Q: The target is cyclin-dependent kinase 2-interacting protein from Lygus hesperus: MNTSPVSPLTNAFSPVKVADSPCHSQKGNLTGSPRKVKDSVADIFNSIQKWNNLHVDGLVLLRRISEDLPSSPDAVENDKSCSERLQNKFELLMDIKMKLVEIVDTFKAINSHLQGLEKLERLNRNYDPVFLTWLIAHYVELSTEVYESYRNQLNLNVHVIENLALVSRKSAGTLIALWLHQPCIEPIINFKVDSALKETGFS

The starting design is an 80-residue minibinder: MTLEEEFRKRGLSPKAPEALRQAARTFVAEVRAAQEGGLGPEELLEHLASVMRRLIRRLLKDKGIPAAELVRQVIAVAEQ

A model of the two together, with the target as the first chain:
């Protein structure tokens, strides 16, 4: 005797068979495109998390470097031990910079990849949403905004690094604020990435 | 070379040098006020990030001012 039909409250599994009916199936099977878009969204999210970790590490180094800077604009700073500590910290900061460059290169590659998928969808005359509601163009737009925002912040960060050794301790705080607050990266990007994660089924 | 001459050679607006100087003064003043007011990092982050995002976007994106020049002007104001 069959068990109670309590489990039928999850009858969502029936529409898959009807929705996959050949009468409205995808033309020119692009079975890779939804997966590639989903992987791209995950890669954007993961790369932003890596950026955030490096941002914190860089901030710690910047604050430590600022403590070793002269208190006056023309103070003599010839302590051999202090100079070596400062140089070592700048070397660590340059390592962080290079890792940030790699992340921006990753965003550029993701944006280029999604643009290629958009061209392929257009050639196949597929203008349907990739998952629920977002067109491929919406993913391209998101990846463009991410790439441009992080590229601009990287450029600003590089100028902060390059000028930090040239300023007094008094002025270092204002340069560090440009790193700390990331003015080129708007908070709305996090919301858009989260929306894309939900759209692609990471919910 | 003056900021006006440099920006003119780059084809930037004749108002761009003063806009940049005012933005640098505003930024340095906000950072100093927050530091003197004892704001924690979270409050400072929200306040400064909002101000800086608006200023930076207008200067770099709309007016085409180089990030290097923004940094130089911030330093100049901070050093007096």
């Amino acid at each position: 005797m069959n068990t109670s039909p309590v489990s039928p409250l999850t009858n969502a599994f029936s529409p898959v068979k009807v929705a996959d009916s050949p009468c409205h199936s995808q033309k020119g099977n692009l079975t890779g495109s939804p997966r590639k878009v989903k992987d791209s969204v995950a890669d954007i999210f993961n790369s932003i998390q890596k950026w955030n970790n490096l941002h914190v590490d860089g901030l710690v180094l910047l604050r430590r470097i600022s403590e070793d800077l002269p208190s006056s604009p023309d103070a003599v700073e010839n302590d051999k031990s202090c100079s070596e500590r400062l140089q070592n910290k700048f070397e660590l900061l340059m390592d962080i910079k290079m890792k940030l460059v790699e992340i921006v290169d990753t965003f550029k590659a993701i944006n280029s990849h999604l643009q290629g998928l958009e061209k392929l969808e257009r050639l196949n005359r597929n203008y349907d949403p990739v998952f629920l509601t977002w067109l491929i163009a919406h993913y391209v737009e998101l990846s463009t905004e991410v790439y441009e925002s992080y590229r601009n912040q990287l450029n600003l960060n590089v100028h902060v690094i390059e000028n930090l050794a040239l300023v007094s301790r008094k002025s270092a705080g204002t340069l560090i604020a440009l790193w700390l607050h990331q003015p080129c990266i708007e908070p709305i990007i996090n919301f858009k990435v989260d929306s894309a994660l939900k759209e692609t089924g990471f919910s | 070379m003056t900021l006006e001459e440099e920006f003119r050679k780059r084809g930037l607006s004749p108002k761009a040098p003063e806009a940049l100087r005012q933005a640098a003064r505003t930024f340095v003043a906000e950072v100093r006020a927050a530091q003197e007011g004892g704001l924690g990092p979270e409050e400072l982050l929200e306040h400064l990030a909002s101000v800086m995002r608006r200023l930076i976007r207008r200067l770099l994106k709309d007016k085409g001012i180089p990030a290097a020049e923004l940094v130089r002007q911030v330093i100049a104001v901070a050093e007096q």

Where do they meet?

A: Binder helices 2, 3 and 4 cover a largely helical site, mainly between target Asn155 and Pro187. Residues numbered above 80 are always the target's, and mutations always the binder's. All structures and binding effects here are computed, not measured.

Q: What does A67V+V74F do? In helix 4, Ala67 grazes Asn155 and His159, and Val74 grazes Thr174.

A: The modelled interface improves, making this mutant the reference, the design that further mutations build on. Val67 rests against Asn155, Leu156 and His159, and Phe74 against Thr174 and Leu178. Binder Arg32 no longer sits near the like-charged Lys170, while Leu45 and Leu48 leave His181. The larger hydrophobic side chains probably fill spare room, though neither can be credited alone.

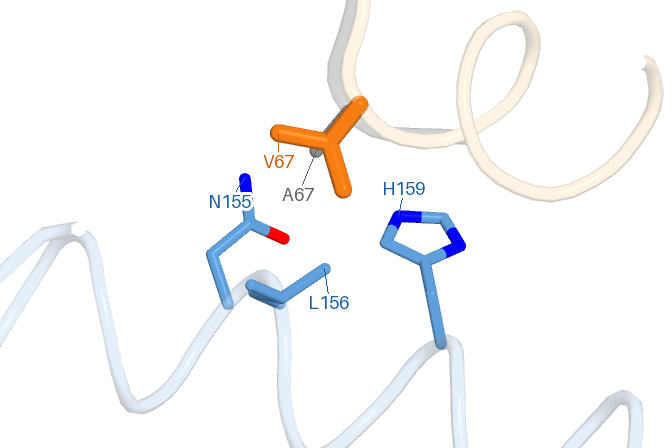
A67V beside Asn155, Leu156 and His159, with the old side chain gray, the new one orange and target residues blue. In every panel, a dashed line is a polar contact in that particular model; some don't hold up in repeat predictions, and the text doesn't count them.

Q: And G38D, at a loop glycine with no lasting target contact?

A: Predicted binding is improved, and the reference takes on Asp38. It makes no lasting contact either, so contacts don't explain the gain.

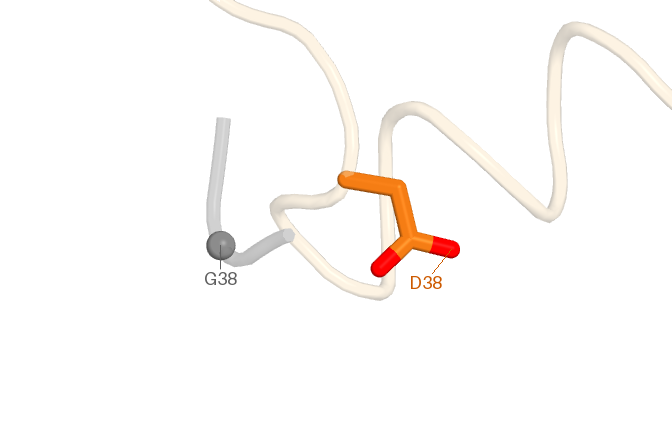
G38D, with the old binder overlaid on the new pose and no target residue nearby.

Q: What about L3I+P41D+S50E? None of the old residues engages the target.

A: This mutant scores above the reference and replaces it. Only Glu50, in helix 3, reaches the target, brushing Pro187. Added negative charge might help, but the cause is unclear.

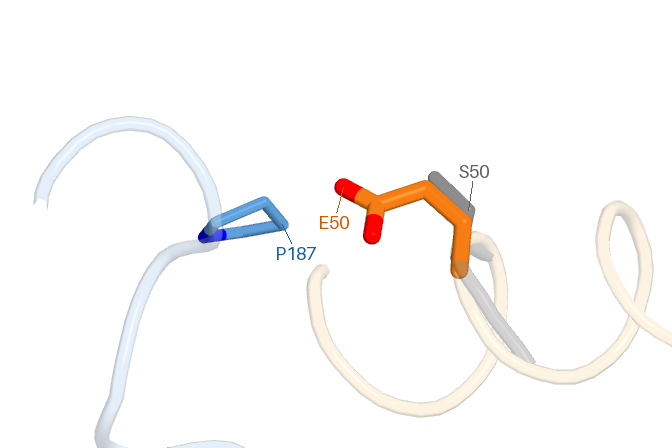
S50E beside target Pro187.

Q: How does F27V+L70N+V71I+A78G fare? Phe27 lies against Thr174, Ala177 and Leu178, Val71 against Asn163, and Ala78 against Ser171. Leu70 is off the interface.

A: It is far less likely to bind, by the model, and has no reliable placement. Shrinking Phe27 may leave a cavity, while asparagine and glycine may destabilize helix 4.

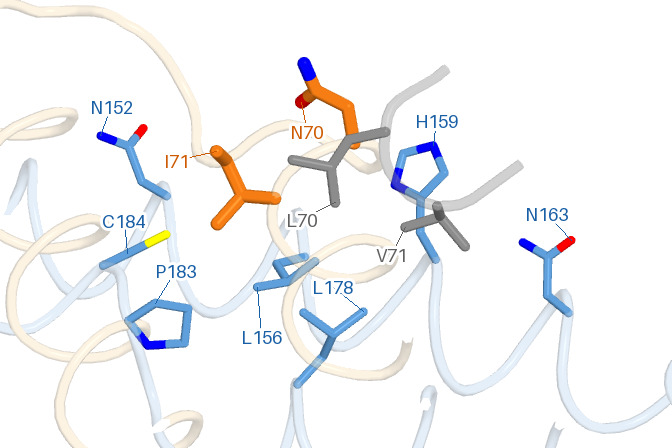
V71I and L70N overlaid on the earlier pose, near target residues including Leu156, His159, Asn163 and Leu178.

Q: And A19E+G40D+K63A+V71I? Of these positions, only Val71 meets the target, at Asn163.

A: The combination is expected to enhance affinity and becomes the reference. Ile71 spans His159 and Asn163, although Phe74 loses Leu178. Isoleucine's extra carbon may improve the fit, but the other mutations make the binder more negative and could contribute. V71I alone now seems unlikely to explain the previous mutant's drop.

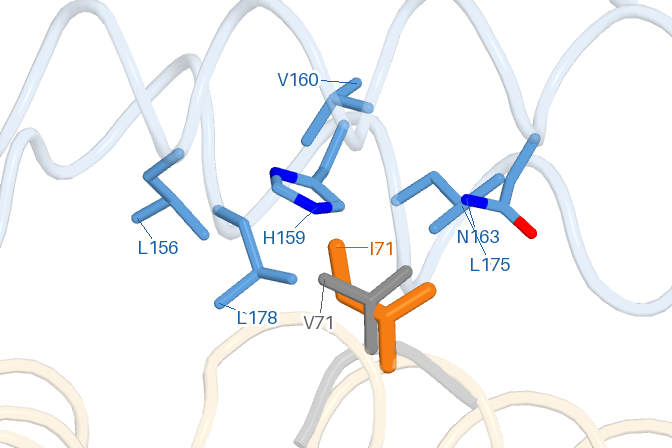
V71I among target Leu156, His159, Val160, Asn163, Leu175 and Leu178.

Q: What happens with E6L+M52Y? Glu6 is off the interface, and Met52, in helix 3, just reaches His181.

A: Predicted binding is reduced, so the reference stays. Tyr52 settles against His181, Ile71 gains Leu156 and Phe74 regains Leu178. These added contacts don't account for the decline.

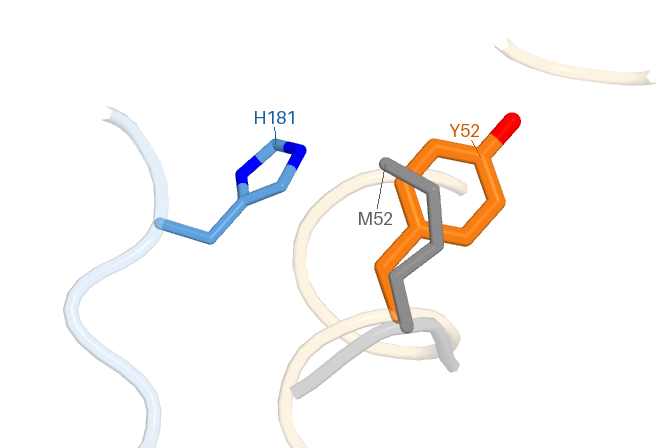
M52Y beside target His181.

Q: And R8E+F27L+M52Y? Arg8 has no target partner, Phe27 covers Thr174, Ala177 and Leu178, and Met52 skims His181.

A: It scores below the reference. Leu27 loses hold of that patch, Tyr52 lies against Ala177, Leu178 and His181, and binder Lys61 loses its salt bridge to Glu186. Tyrosine at 52 apparently cannot stand in for the ring at 27.

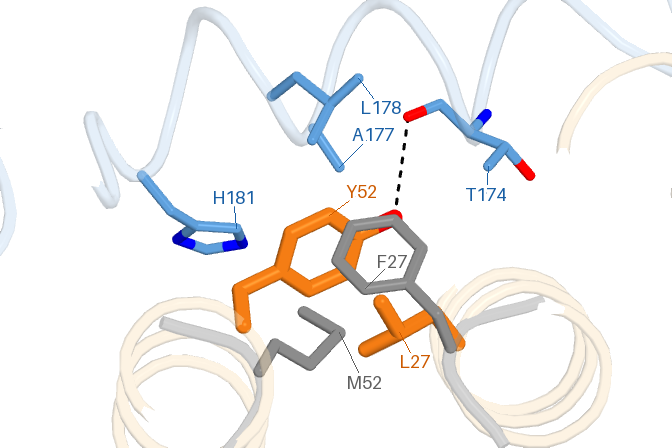
M52Y and F27L with target Thr174, Ala177, Leu178 and His181.

Q: What of L48I+M52Y? Leu48 now lacks a steady contact, while Met52 skims His181.

A: The modelled interface deteriorates. Ile48 stays clear of the target, Tyr52 only grazes His181, and Ile71 gains Leu156. Tyr52 is the suspect, since all three mutants carrying it fall behind.

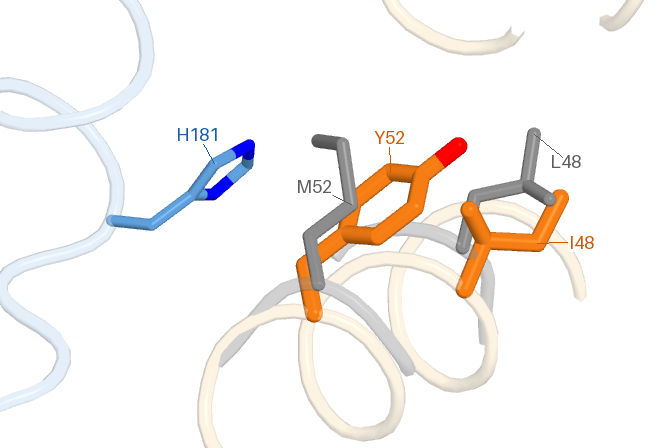
M52Y and L48I with target His181.

Q: How about V31Y+A49S+I71Y? Val31 sits against Gly173 and Thr174, Ala49 against His181, and Ile71 against His159 and Asn163.

A: Predicted binding is sharply reduced, and no trustworthy arrangement emerges. Tyrosines may be too bulky for these close-fitting positions, though the serine could also matter.

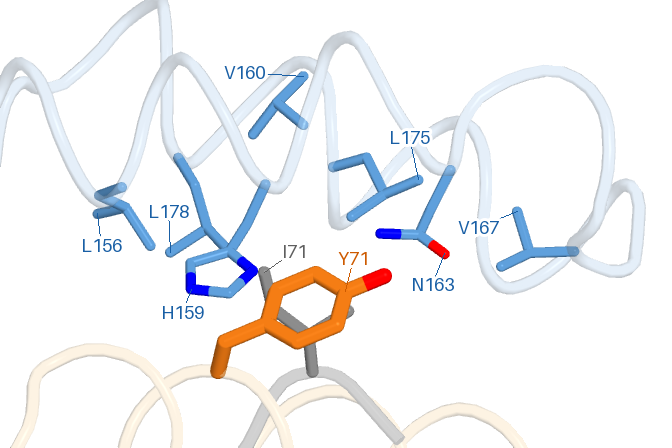
I71Y among target residues including His159, Asn163 and Leu175.

Q: What does R32Y+R57S+V67I+A68F do? Arg57 hydrogen-bonds to the Pro183 backbone and lies along Pro183 and Glu186. Val67 meets Leu156 and His159, Ala68 brushes His159, and Arg32 has no steady partner.

A: It scores far below the reference. Ser57 loses the target, the Lys61 salt bridge disappears, and binder Arg53 trades His181 for Pro187. Ile67 adds Asn155, but Tyr32 only grazes Lys170, and Phe68 His159. Losing the basic side chains' hold around Glu186 plausibly outweighs these additions.

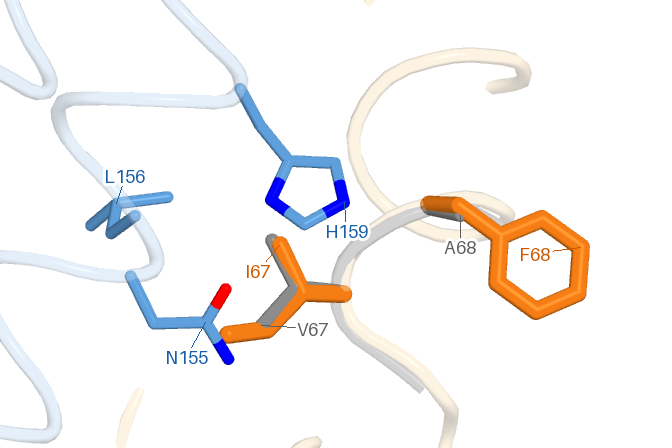
V67I and A68F with target Asn155, Leu156 and His159.

Q: And L48I alone, at that helix 3 position without a steady contact?

A: Predicted binding is essentially unchanged, and the reference keeps Leu48. Ile48 also stays off the target. This points to tyrosine as the liability in L48I+M52Y.

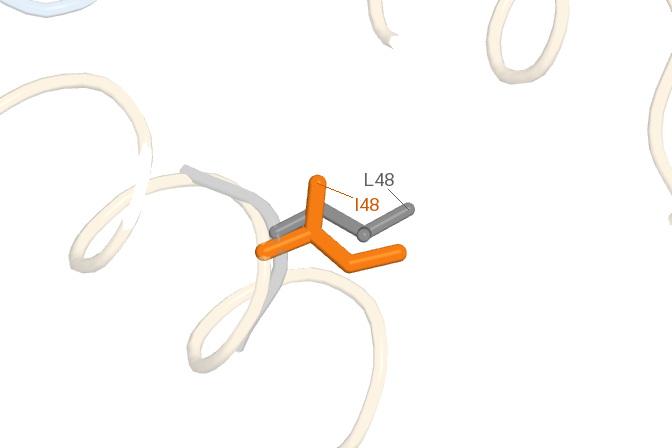
L48I, with no target residue close enough to show.

Q: What about L45K+M52F+E79K? Leu45 is off the interface and Met52 skims His181. Glu79 rests on Ser171 and hydrogen-bonds to Ser168, Ser171 and, through its backbone, Lys170.

A: This set is expected to reduce affinity. Lys79 keeps only the backbone bond, Phe52 leans on His181, Lys45 finds no partner, and binder Val31 loses Thr174. Lysine cannot accept the serines' hydrogen bonds and brings positive charge near Lys170, a likely cost, though a ring at 52 may also hurt.

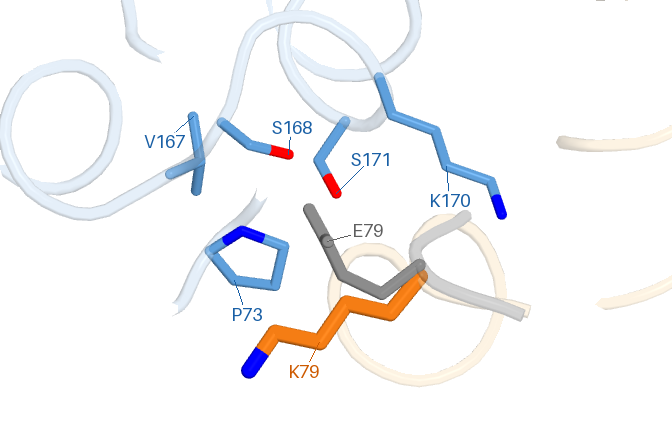
E79K with target Pro73, Val167, Ser168, Lys170 and Ser171.

Q: And E6L+Q35E? Glu6 has no target partner, and Gln35, in helix 2, lightly touches Gly173.

A: It scores about level with the reference, which stays. Glu35 keeps that light touch and Leu6 makes none. E6L thus looks tolerable, again implicating tyrosine in E6L+M52Y.

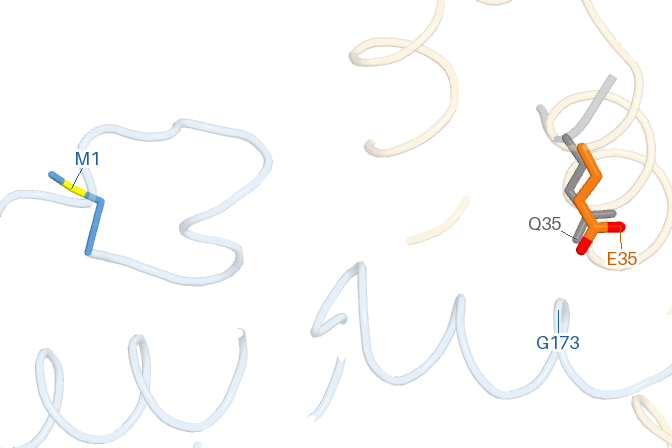
Q35E with target Met1 and Gly173.

Q: How does E4L+T26N fare? Neither Glu4 in helix 1 nor Thr26 in helix 2 engages the target.

A: The mutant is less likely to bind, by the model. Both positions remain off the interface and Ile71 gains Leu178, so contacts offer no explanation. Asparagine might weaken the helix beside Phe27.

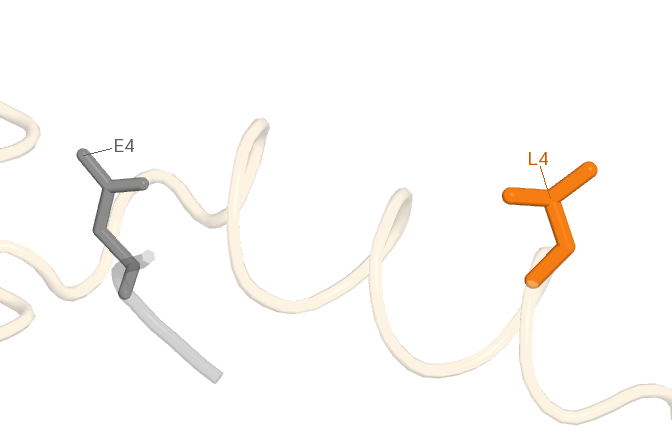
E4L, with the old binder overlaid on the new pose and no target residue nearby.

Q: What happens with V28L+I56L+A68M+Q80F? Val28 grazes Thr174, Ile56 nestles against Leu178 and Pro183, Ala68 brushes His159, and Gln80's backbone hydrogen-bonds to Lys170.

A: The modelled interface deteriorates severely, leaving no dependable placement. Reshaping position 56 or crowding the edges could be responsible, but the effects can't be separated.

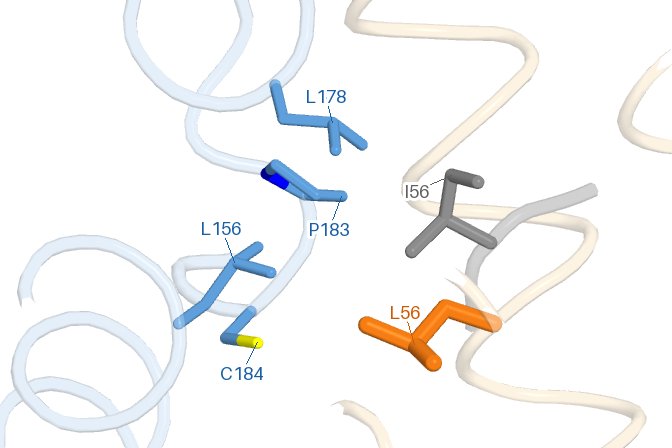
I56L overlaid on the earlier pose, with target Leu156, Leu178, Pro183 and Cys184.

Q: And F27Y+I71Q+A78V? Phe27 covers Thr174, Ala177 and Leu178, Ile71 meets His159 and Asn163, and Ala78 abuts Ser171.

A: Predicted binding is greatly reduced, with no convincing bound arrangement. Polar groups at 27 and 71 may be costly to bury, and valine may crowd Ser171.

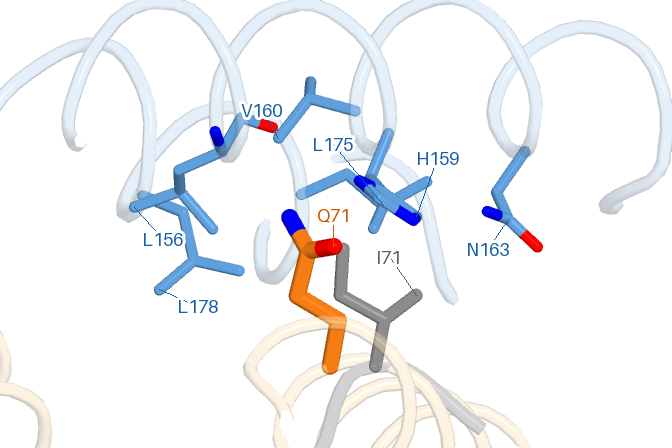
I71Q overlaid on the earlier pose, near target residues including His159, Asn163 and Leu175.

Q: Which design comes out best overall?

A: The reference carrying L3I+A19E+G38D+G40D+P41D+S50E+K63A+V67 and its helix 4 companions, in full L3I+A19E+G38D+G40D+P41D+S50E+K63A+A67V+V71I+V74F. It scores far above the start, and its interface is confidently predicted. Its sequence is: MTIEEEFRKRGLSPKAPEELRQAARTFVAEVRAAQEGDLDDEELLEHLAEVMRRLIRRLLKDAGIPVAELIRQFIAVAEQ

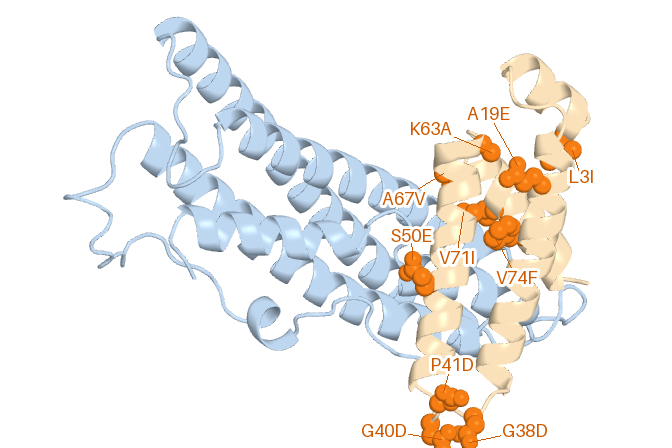
The final complex, with the target pale blue, the binder pale orange and side chains that differ from the start as orange spheres.

Q: So what does this target want from a binder?

A: The predictions favor a hydrophobic center: Phe27 over Thr174, Ala177 and Leu178, Val31 and Phe74 at Thr174, and Ile56 against Leu178 and Pro183. Along helix 4, branched Val67, Ile71 and Ile75 cover Leu156, His159, Asn163 and Leu175. Small Ala49 and Ala78 sit against His181 and Ser171, respectively.

Polar contacts flank that center. Glu79 bonds to Ser168 and Ser171, and the backbone at 79 and 80 to Lys170, while basic Arg53, Arg57 and Lys61 engage the stretch from His181 to Glu186. Away from the interface, the predictions favor Asp38, and perhaps acidic residues more broadly.

They disfavor tyrosine at 52, even when it adds contact. Judging only from combined mutations, they also discourage replacing Phe27, Arg57 or Glu79, and putting bulky or polar side chains at 31, 71 or 78.